Client: The target is a HipA N-terminal subdomain 1 domain-containing protein from an unclassified Frigoribacterium: MSADLFGTFTNVRPRYARDSSGHVTAYDVERDGVVLGRLWWDSTVDAASYVPSPSQGDIAMNVGMGWMRRLSDAKARGLPVQEAVAELLLPGAVPKHFGALAPGSRREFTSPDEVRIF

The starting binder is an antibody Fv, numbered sequentially along each chain: VH: QVQLVQSGAEVKKPGASVKVSCKASGYTFDESISNWVRQATGQGLEWMGGMNLVDGSTGYAQKFQGRVTMTTNTAISTAYMELSSLRSEDTAVYYCVRDGLIVSGPRVEQRIAPWGQGTLVTVSS VL: QSVLTQPPSASGTPGQRVTISCSGSSSIMGRSYVSWYQQLPGTAPKLLIYSNNKRPSGVPDRFSGSKSGTSASLAIGGLQSEDEADYYCAARDFNNPIVRVFGGGTRLTVL

Co-folded model of the target and the binder:
């Protein structure tokens, strides 16, 4: 349905897979005490993506583009996804206006679809 | 202050192509989304497609698939939309639209739609 | 046809409150943020509302937005003659932020 409605998409940068084998691990992305979204990964298929919180509006999507760029940069360097996430956890890994991964928020989900449920 | 300035009006014959430019100032161009929307006289707004300037991905509305190409020149903060195989029904005002984060001193503002002034493209024989 | 449905016209007298609706399927409205645009004759559209209910700087607080279920609404309080314009809703998809779909527009007449 989405592809028929919106046409086709072309991506020119390296990226981790956007599909998983099932179970994924995630961190919350927080900015100024607000959870804007989640960054999830699945190291078994080298997959990762960002999911914005539906209640947080367009800022959550725009922040997510910064996180997706940093994932893309790590993929271009040849990092396995779990190493990319480990780097992104470090203080100062991204500019402050994109927020930060909340270390205490680490959580497993049975699928990426469950990550979308805040 | 964020501004989008588009190239000037164009008159084209059927079968030709047109390339409209949209120059941005006041924020980082490569951390936003560039959209193009057109409006025929007396008609509504029609989304044509866009480019995620963060990762270079593009998406085109199915109606324009195969006729439209969206590109950027980040060195001059400019986005382009090219429409080929023009027909008389392509006569419209073409708008560029940006969406992204703007950092202004201590504040971060979300900007969804600084619209360009529009570019009239007239297709006639 | 527009993916989002708006009434083609609306009207009111100065000082009144007018609402303009925007509806779509749950597959679109359940996964998008709604924005509203004002287009005065001969001008580019201007953003009035984003993220369902937020106003950009410079937009008067008599403009407000809401979204519930498959429906969104723009409210214009204290109607003024300069509010006579075309109004468009738009939806921006959660999962593909490039994508933006528009309603067919509502022509507001101030009587």
């Amino acid at each position: 349905m989405s592809a028929d409605l919106f046409g086709t998409f072309t991506n020119v940068r390296p990226r981790y897979a956007r599909d998983s084998s099932g179970h994924v691990t995630a961190y919350d992305v927080e900015r100024d005490g607000v959870v804007l979204g989640r960054l999830w990964w699945d190291s078994t298929v080298d997959a990762a993506s960002y999911v914005p919180s539906p209640s947080q509006g367009d800022i959550a999507m725009n922040v997510g583009m910064g996180w997706m760029r940093r994932l893309s940069d790590a993929k271009a360097r040849g990092l396995p996804v779990q190493e990319a996430v480990a780097e992104l956890l470090l203080p100062g890994a991204v500019p402050k206006h994109f927020g930060a991964l909340a270390p205490g928020s680490r959580r497993e989900f049975t699928s990426p679809d469950e990550v979308r449920i805040f | 202050q964020v501004q989008l300035v588009q190239s000037g009006a164009e008159v084209k014959k059927p079968g030709a192509s047109v390339k409209v430019s949209c120059k941005a100032s006041g924020y980082t161009f490569d951390e936003s989304i560039s959209n193009w929307v057109r409006q025929a006289t007396g008609q509504g707004l029609e989304w044509m497609g866009g480019m995620n300037l963060v990762d270079g991905s593009t998406g085109y509305a199915q109606k324009f698939q195969g006729r439209v190409t969206m590109t950027t020149n980040t060195a001059i903060s400019t986005a382009y939309m090219e429409l080929s195989s023009l027909r008389s029904e392509d006569t419209a005002v073409y708008y560029c639209v940006r969406d992204g984060l703007i950092v202004s001193g201590p504040r971060v503002e979300q900007r969804i739609a600084p619209w360009g002034q529009g570019t009239l493209v007239t297709v006639s024989s | 046809q527009s993916v989002l449905t708006q009434p083609p016209s609306a009207s009111g007298t100065p000082g009144q409150r007018v609402t303009i609706s925007c509806s779509g399927s749950s597959s679109i409205m359940g996964r998008s943020y709604v924005s509203w645009y004002q287009q005065l004759p001969g001008t580019a559209p201007k953003l009035l509302i984003y993220s369902n209910n937020k106003r950009p700087s410079g937009v008067p607080d008599r403009f407000s937005g809401s979204k519930s279920g498959t429906s969104a609404s723009l409210a214009i309080g204290g109607l003024q003659s300069e509010d006579e314009a075309d109004y468009y809703c738009a939806a921006r998809d959660f999962n593909n932020p490039i994508v933006r779909v528009f309603g067919g527009g509502t022509r507001l007449t101030v009587l």

Where do they meet?

Consultant: All structures and outcomes here are computed predictions, not laboratory measurements. The light chain covers target F6, F9 and the stretch from P54 to N62. The heavy chain meets target M65, R69, H97 and F98, and pairs with the strand at T10.

Client: The starting design is our template. What about heavy-chain V103→I with light-chain P97→L? These CDR3 residues rest against target H97 and M61, respectively.

Consultant: The pair is predicted to diminish binding, so the template stays. The leucine adds target M65, but the isoleucine only grazes H97. Extra bulk may fit poorly in either loop.

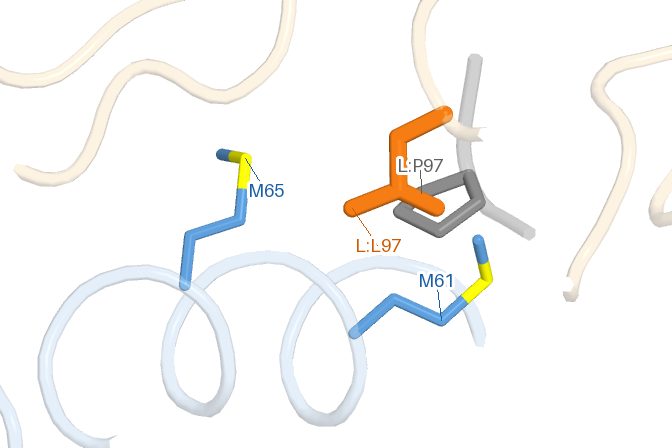
Light-chain P97→L beside target M61 and M65, with the old side chain gray, the new one orange and target residues blue. In every panel, a dashed line is a polar contact in that particular model; only those that persist from model to model count as bonds in the text.

Client: And heavy-chain S57→Y with light-chain S51→T, both in CDR2? The first serine touches target N11; the second touches G57 and hydrogen-bonds to D58.

Consultant: Predicted binding is about unchanged, and neither swap is kept. Threonine preserves the hydroxyl and the bonds to target D58, while tyrosine trades N11 for F9, plausibly an even exchange.

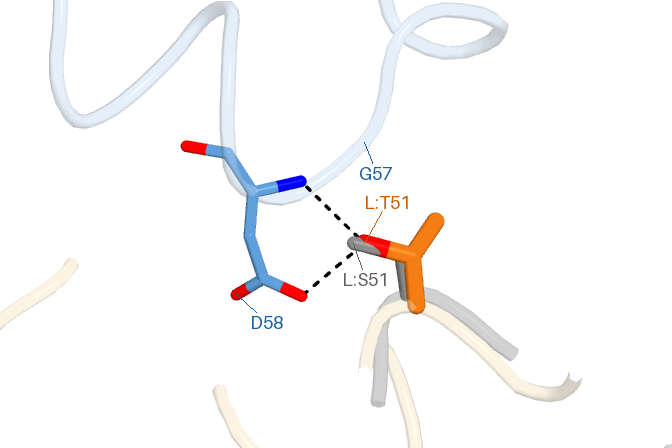
Light-chain S51→T with target G57 and D58.

Client: What of heavy-chain D30→K with light-chain S27→G, in the CDR1 loops? The aspartate brushes target R69, and the serine has no lasting contact.

Consultant: This variant is predicted to diminish binding and is dropped. Lysine reaches target H97, and glycine makes no stable contact. Reversing a charge near R69 or loosening the light-chain loop could be responsible.

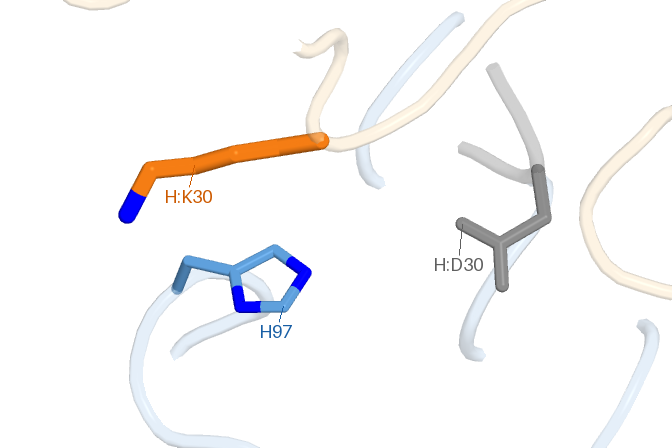
Heavy-chain D30→K near target H97, with the old binder overlaid on the new pose.

Client: How about heavy-chain L101→I with light-chain Y33→F? The CDR3 leucine contacts target N62, V63 and F98. The CDR1 tyrosine lies against P54, G57, D58 and M61, hydrogen-bonding to the target backbone.

Consultant: Together they are predicted to boost binding, and this becomes the template. Isoleucine adds target H97. Phenylalanine gives up the hydrogen bonds but keeps P54, G57 and M61, suggesting the ring matters more than its hydroxyl. Neither swap can be credited alone.

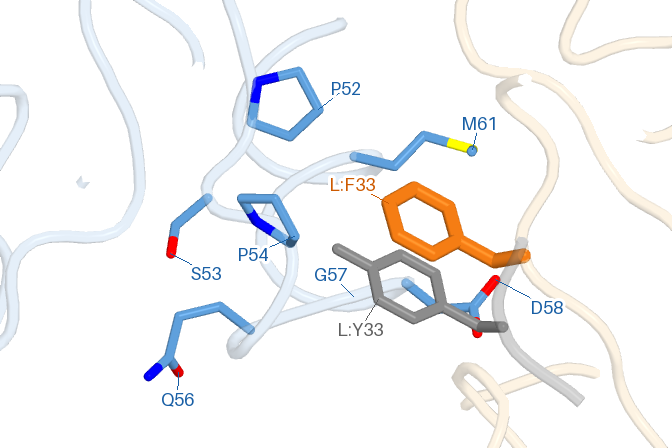
Light-chain Y33→F among target S53, P54, G57, D58 and M61.

Client: What happens with heavy-chain V103→S and V108→G? In this CDR3, V103 skims target H97 and V108 sits against it.

Consultant: They are predicted to diminish binding, so both valines stay. Serine still skims target H97, but glycine loses the contact, probably leaving that ring less covered.

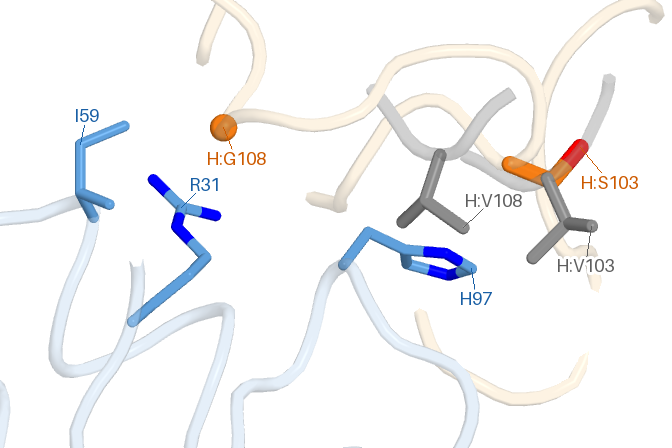
Heavy-chain V103→S and V108→G near target R31, I59 and H97, with the old binder overlaid on the new pose.

Client: And heavy-chain R111→L with light-chain F94→W, both in CDR3? The arginine grazes target N62; the phenylalanine contacts P52 and M61.

Consultant: That combination is predicted to diminish binding and is set aside. Leucine still grazes target N62, but the pose shifts and tryptophan only brushes M61. Lost packing may explain it, though the removed charge could also matter.

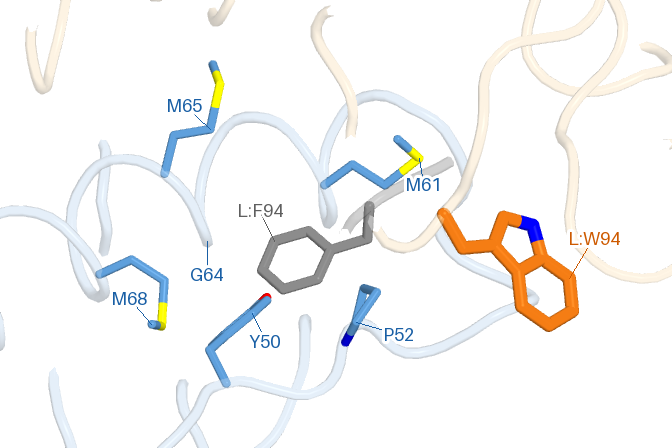
Light-chain F94→W with target Y50, P52, M61 and M65.

Client: What about heavy-chain I101→G with light-chain R92→S? The isoleucine touches target N62, V63, H97 and F98. The CDR3 arginine forms a salt bridge with target D58, leans on M61 and hydrogen-bonds to N62.

Consultant: These swaps are predicted to diminish binding sharply, and the template stands. The variant cannot be placed reliably, so its contacts are unknown. Presumably such small residues cannot replace the packing and charge pairing.

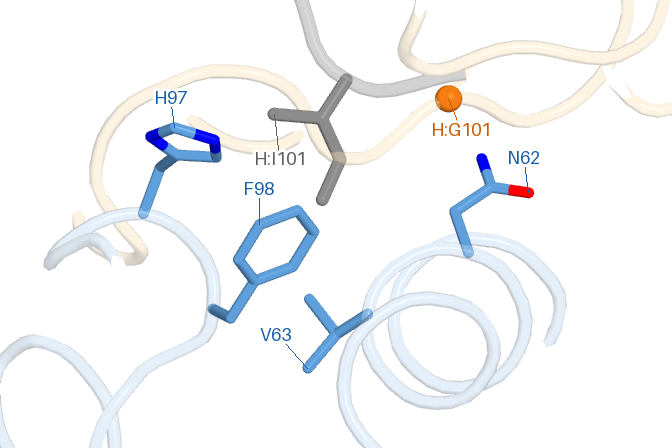
Heavy-chain I101→G near target N62, V63, H97 and F98, with the variant overlaid on the template's pose.

Client: Suppose light-chain F94→W comes with heavy-chain T58→Y? The phenylalanine still contacts target P52 and M61, and the CDR2 threonine pairs backbone to backbone with T10.

Consultant: This variant is predicted to boost binding and becomes the template. Tyrosine keeps the backbone bond and lies against target T10 and V12, while tryptophan meets P52 and P54. The pose shifts: heavy-chain D55 gains a salt bridge to target R15, and heavy-chain I101 loses most of its packing. Tryptophan's value may depend on its partner swap and the pose.

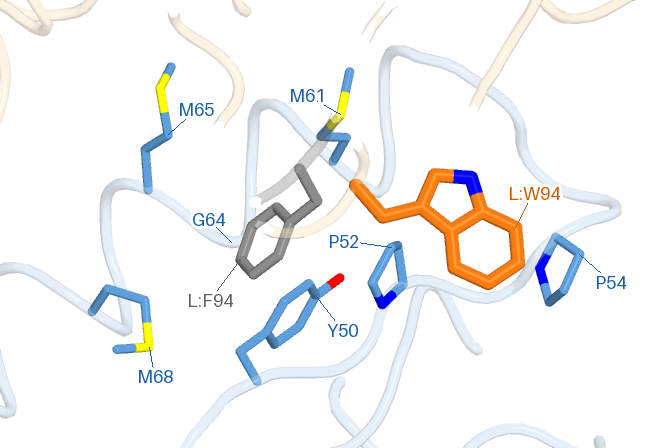
Light-chain F94→W with target P52, P54, M61 and M65.

Client: How do light-chain I28→S and I98→V fare? The first, in CDR1, touches target F6; the second, in CDR3, touches F9.

Consultant: They are predicted to diminish binding, so neither is kept. Valine holds on to target F9, but serine lets go of F6. A small polar residue probably suits that aromatic patch poorly.

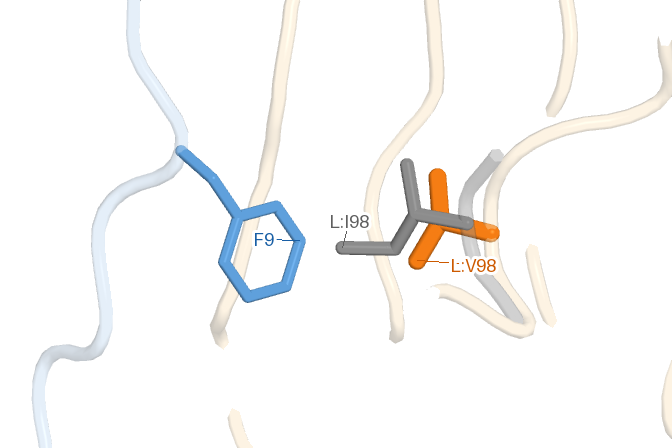
Light-chain I98→V beside target F9.

Client: And heavy-chain Y58→I with light-chain W94→I? The tyrosine covers target T10 and V12, the tryptophan P52 and P54.

Consultant: This variant is predicted to diminish binding, and both rings stay. Heavy-chain I58 retains only the backbone bond to target T10, and light-chain I94 reaches only P52. Isoleucine seems too small to span these surfaces.

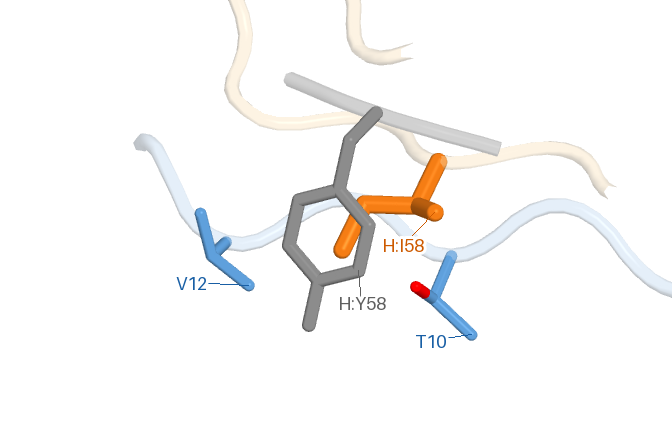
Heavy-chain Y58→I with target T10 and V12.

Client: What of heavy-chain D55→Y with light-chain R92→N? The CDR2 aspartate pairs with target R15, and the arginine engages D58, M61 and N62.

Consultant: Together they are predicted to diminish binding greatly and are dropped. Tyrosine settles against target M65, M68 and R69, while asparagine has no lasting contact. Losing both salt bridges is the likely cost, even though heavy-chain R111 now pairs with target D58.

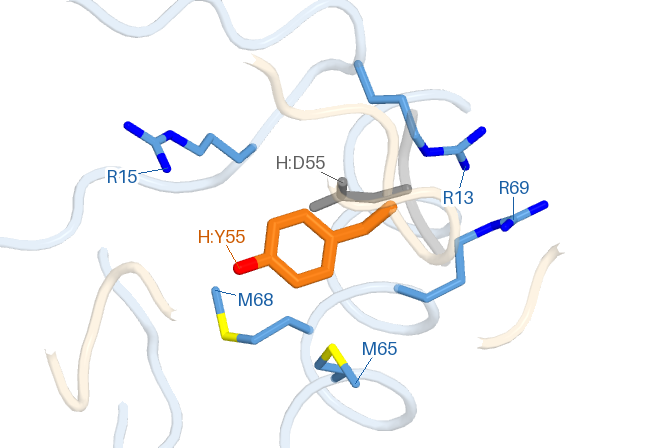
Heavy-chain D55→Y among target R15, M65, M68 and R69.

Client: How about heavy-chain Y58→I with heavy-chain G100→I? The tyrosine rests on target T10 and V12, and the CDR3 glycine skims N62 and M65.

Consultant: The pair is predicted to diminish binding by a wide margin, leaving the template unchanged. Heavy-chain I58 again keeps just its backbone bond, and I100 gains a hydrogen bond to target N62. Beyond the lost ring, bulk in place of glycine may strain the loop.

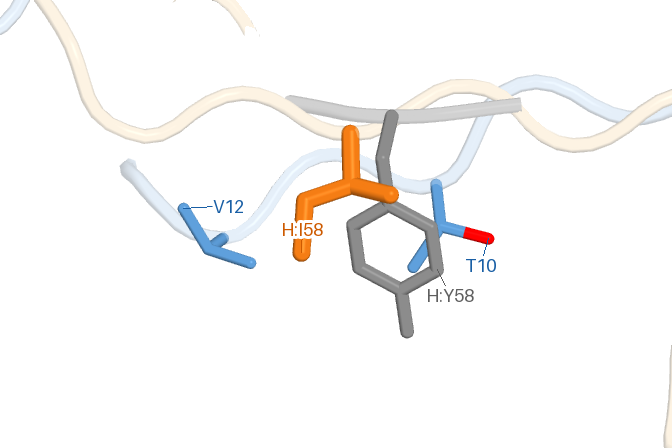
Heavy-chain Y58→I beside target T10 and V12.

Client: And light-chain S27→T with light-chain R92→Y? The serine makes no stable contact; the arginine holds target D58, M61 and N62.

Consultant: This is predicted to diminish binding steeply and is set aside. No reliable pose emerges. Every variant replacing light-chain R92 fares badly, which points to its salt bridge, although that swap never comes alone.

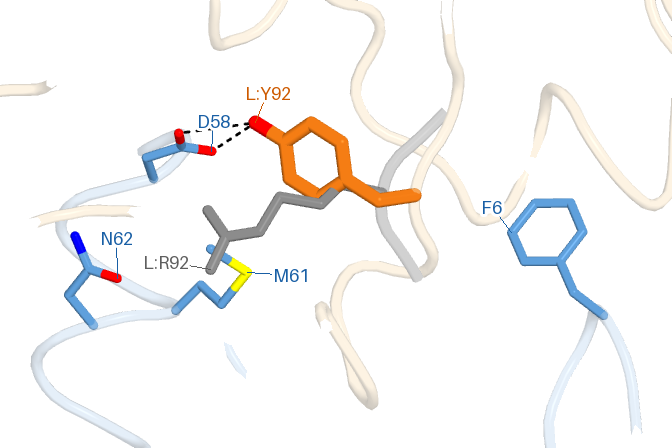
Light-chain R92→Y with target F6, D58, M61 and N62.

Client: What about heavy-chain I101→L with light-chain D93→P? The isoleucine now just grazes target N62, and the CDR3 aspartate brushes M61.

Consultant: They are predicted to boost binding, giving a new template. Leucine lightly touches target I59 and N62, while proline sits against F6. Proline may add nonpolar contact and stiffen its loop, but the two effects cannot be separated.

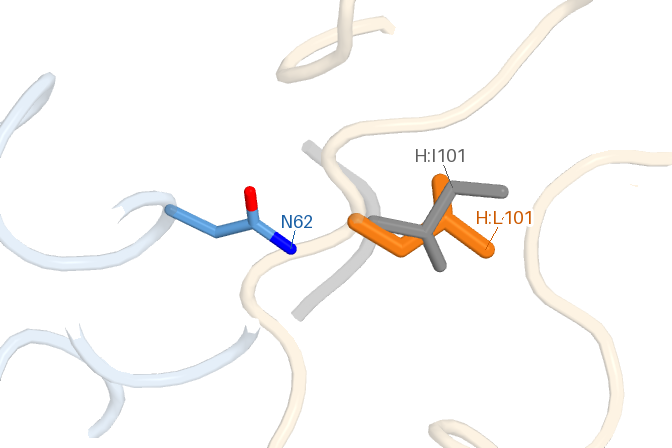
Heavy-chain I101→L near target N62.

Client: And heavy-chain D55→E with light-chain P93→D? The aspartate hydrogen-bonds to target R13, pairs with R15 and touches R69; the proline meets F6.

Consultant: That variant is predicted to diminish binding and is not kept. Glutamate forms salt bridges with target R15 and R18 and touches M65 and M68, while the new aspartate meets M1 instead of F6. The extra salt bridge apparently cannot offset the lost contacts.

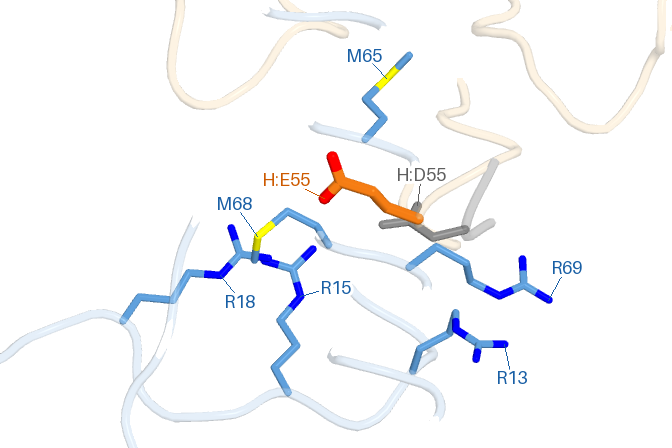
Heavy-chain D55→E among target R13, R15, R18, M65, M68 and R69.

Client: Which design comes out best overall?

Consultant: The current template, with heavy-chain T58→Y and light-chain Y33→F, D93→P and F94→W; heavy-chain 101 is leucine again. These swaps are predicted to boost binding greatly over the start: VH: QVQLVQSGAEVKKPGASVKVSCKASGYTFDESISNWVRQATGQGLEWMGGMNLVDGSYGYAQKFQGRVTMTTNTAISTAYMELSSLRSEDTAVYYCVRDGLIVSGPRVEQRIAPWGQGTLVTVSS VL: QSVLTQPPSASGTPGQRVTISCSGSSSIMGRSFVSWYQQLPGTAPKLLIYSNNKRPSGVPDRFSGSKSGTSASLAIGGLQSEDEADYYCAARPWNNPIVRVFGGGTRLTVL

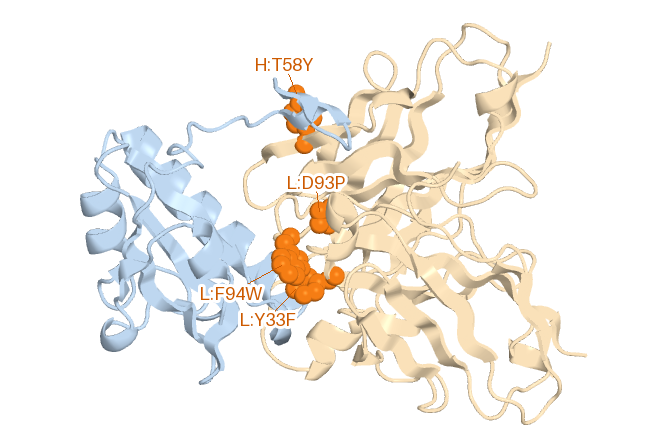
The final complex, with the target pale blue, the binder pale orange and side chains that differ from the start as orange spheres.

Client: So what does this target want from a binder?

Consultant: The predictions favor light-chain R92 and a small hydroxyl residue at light-chain 51, both facing target D58. They favor aromatic rings at light-chain 33 and 94 around target P54, and nonpolar residues at light-chain 28, 93 and 99 over the F6 and F9 patch. On the heavy chain, they favor Y58 along the strand at target T10, D55 beside target R15, and leucine or isoleucine at 101.

Since the swaps come in pairs, single positions remain inferences. Still, the predictions argue against replacing light-chain R92, shrinking the aromatic residues, putting polar groups against target F6, or adding bulk at heavy-chain G100.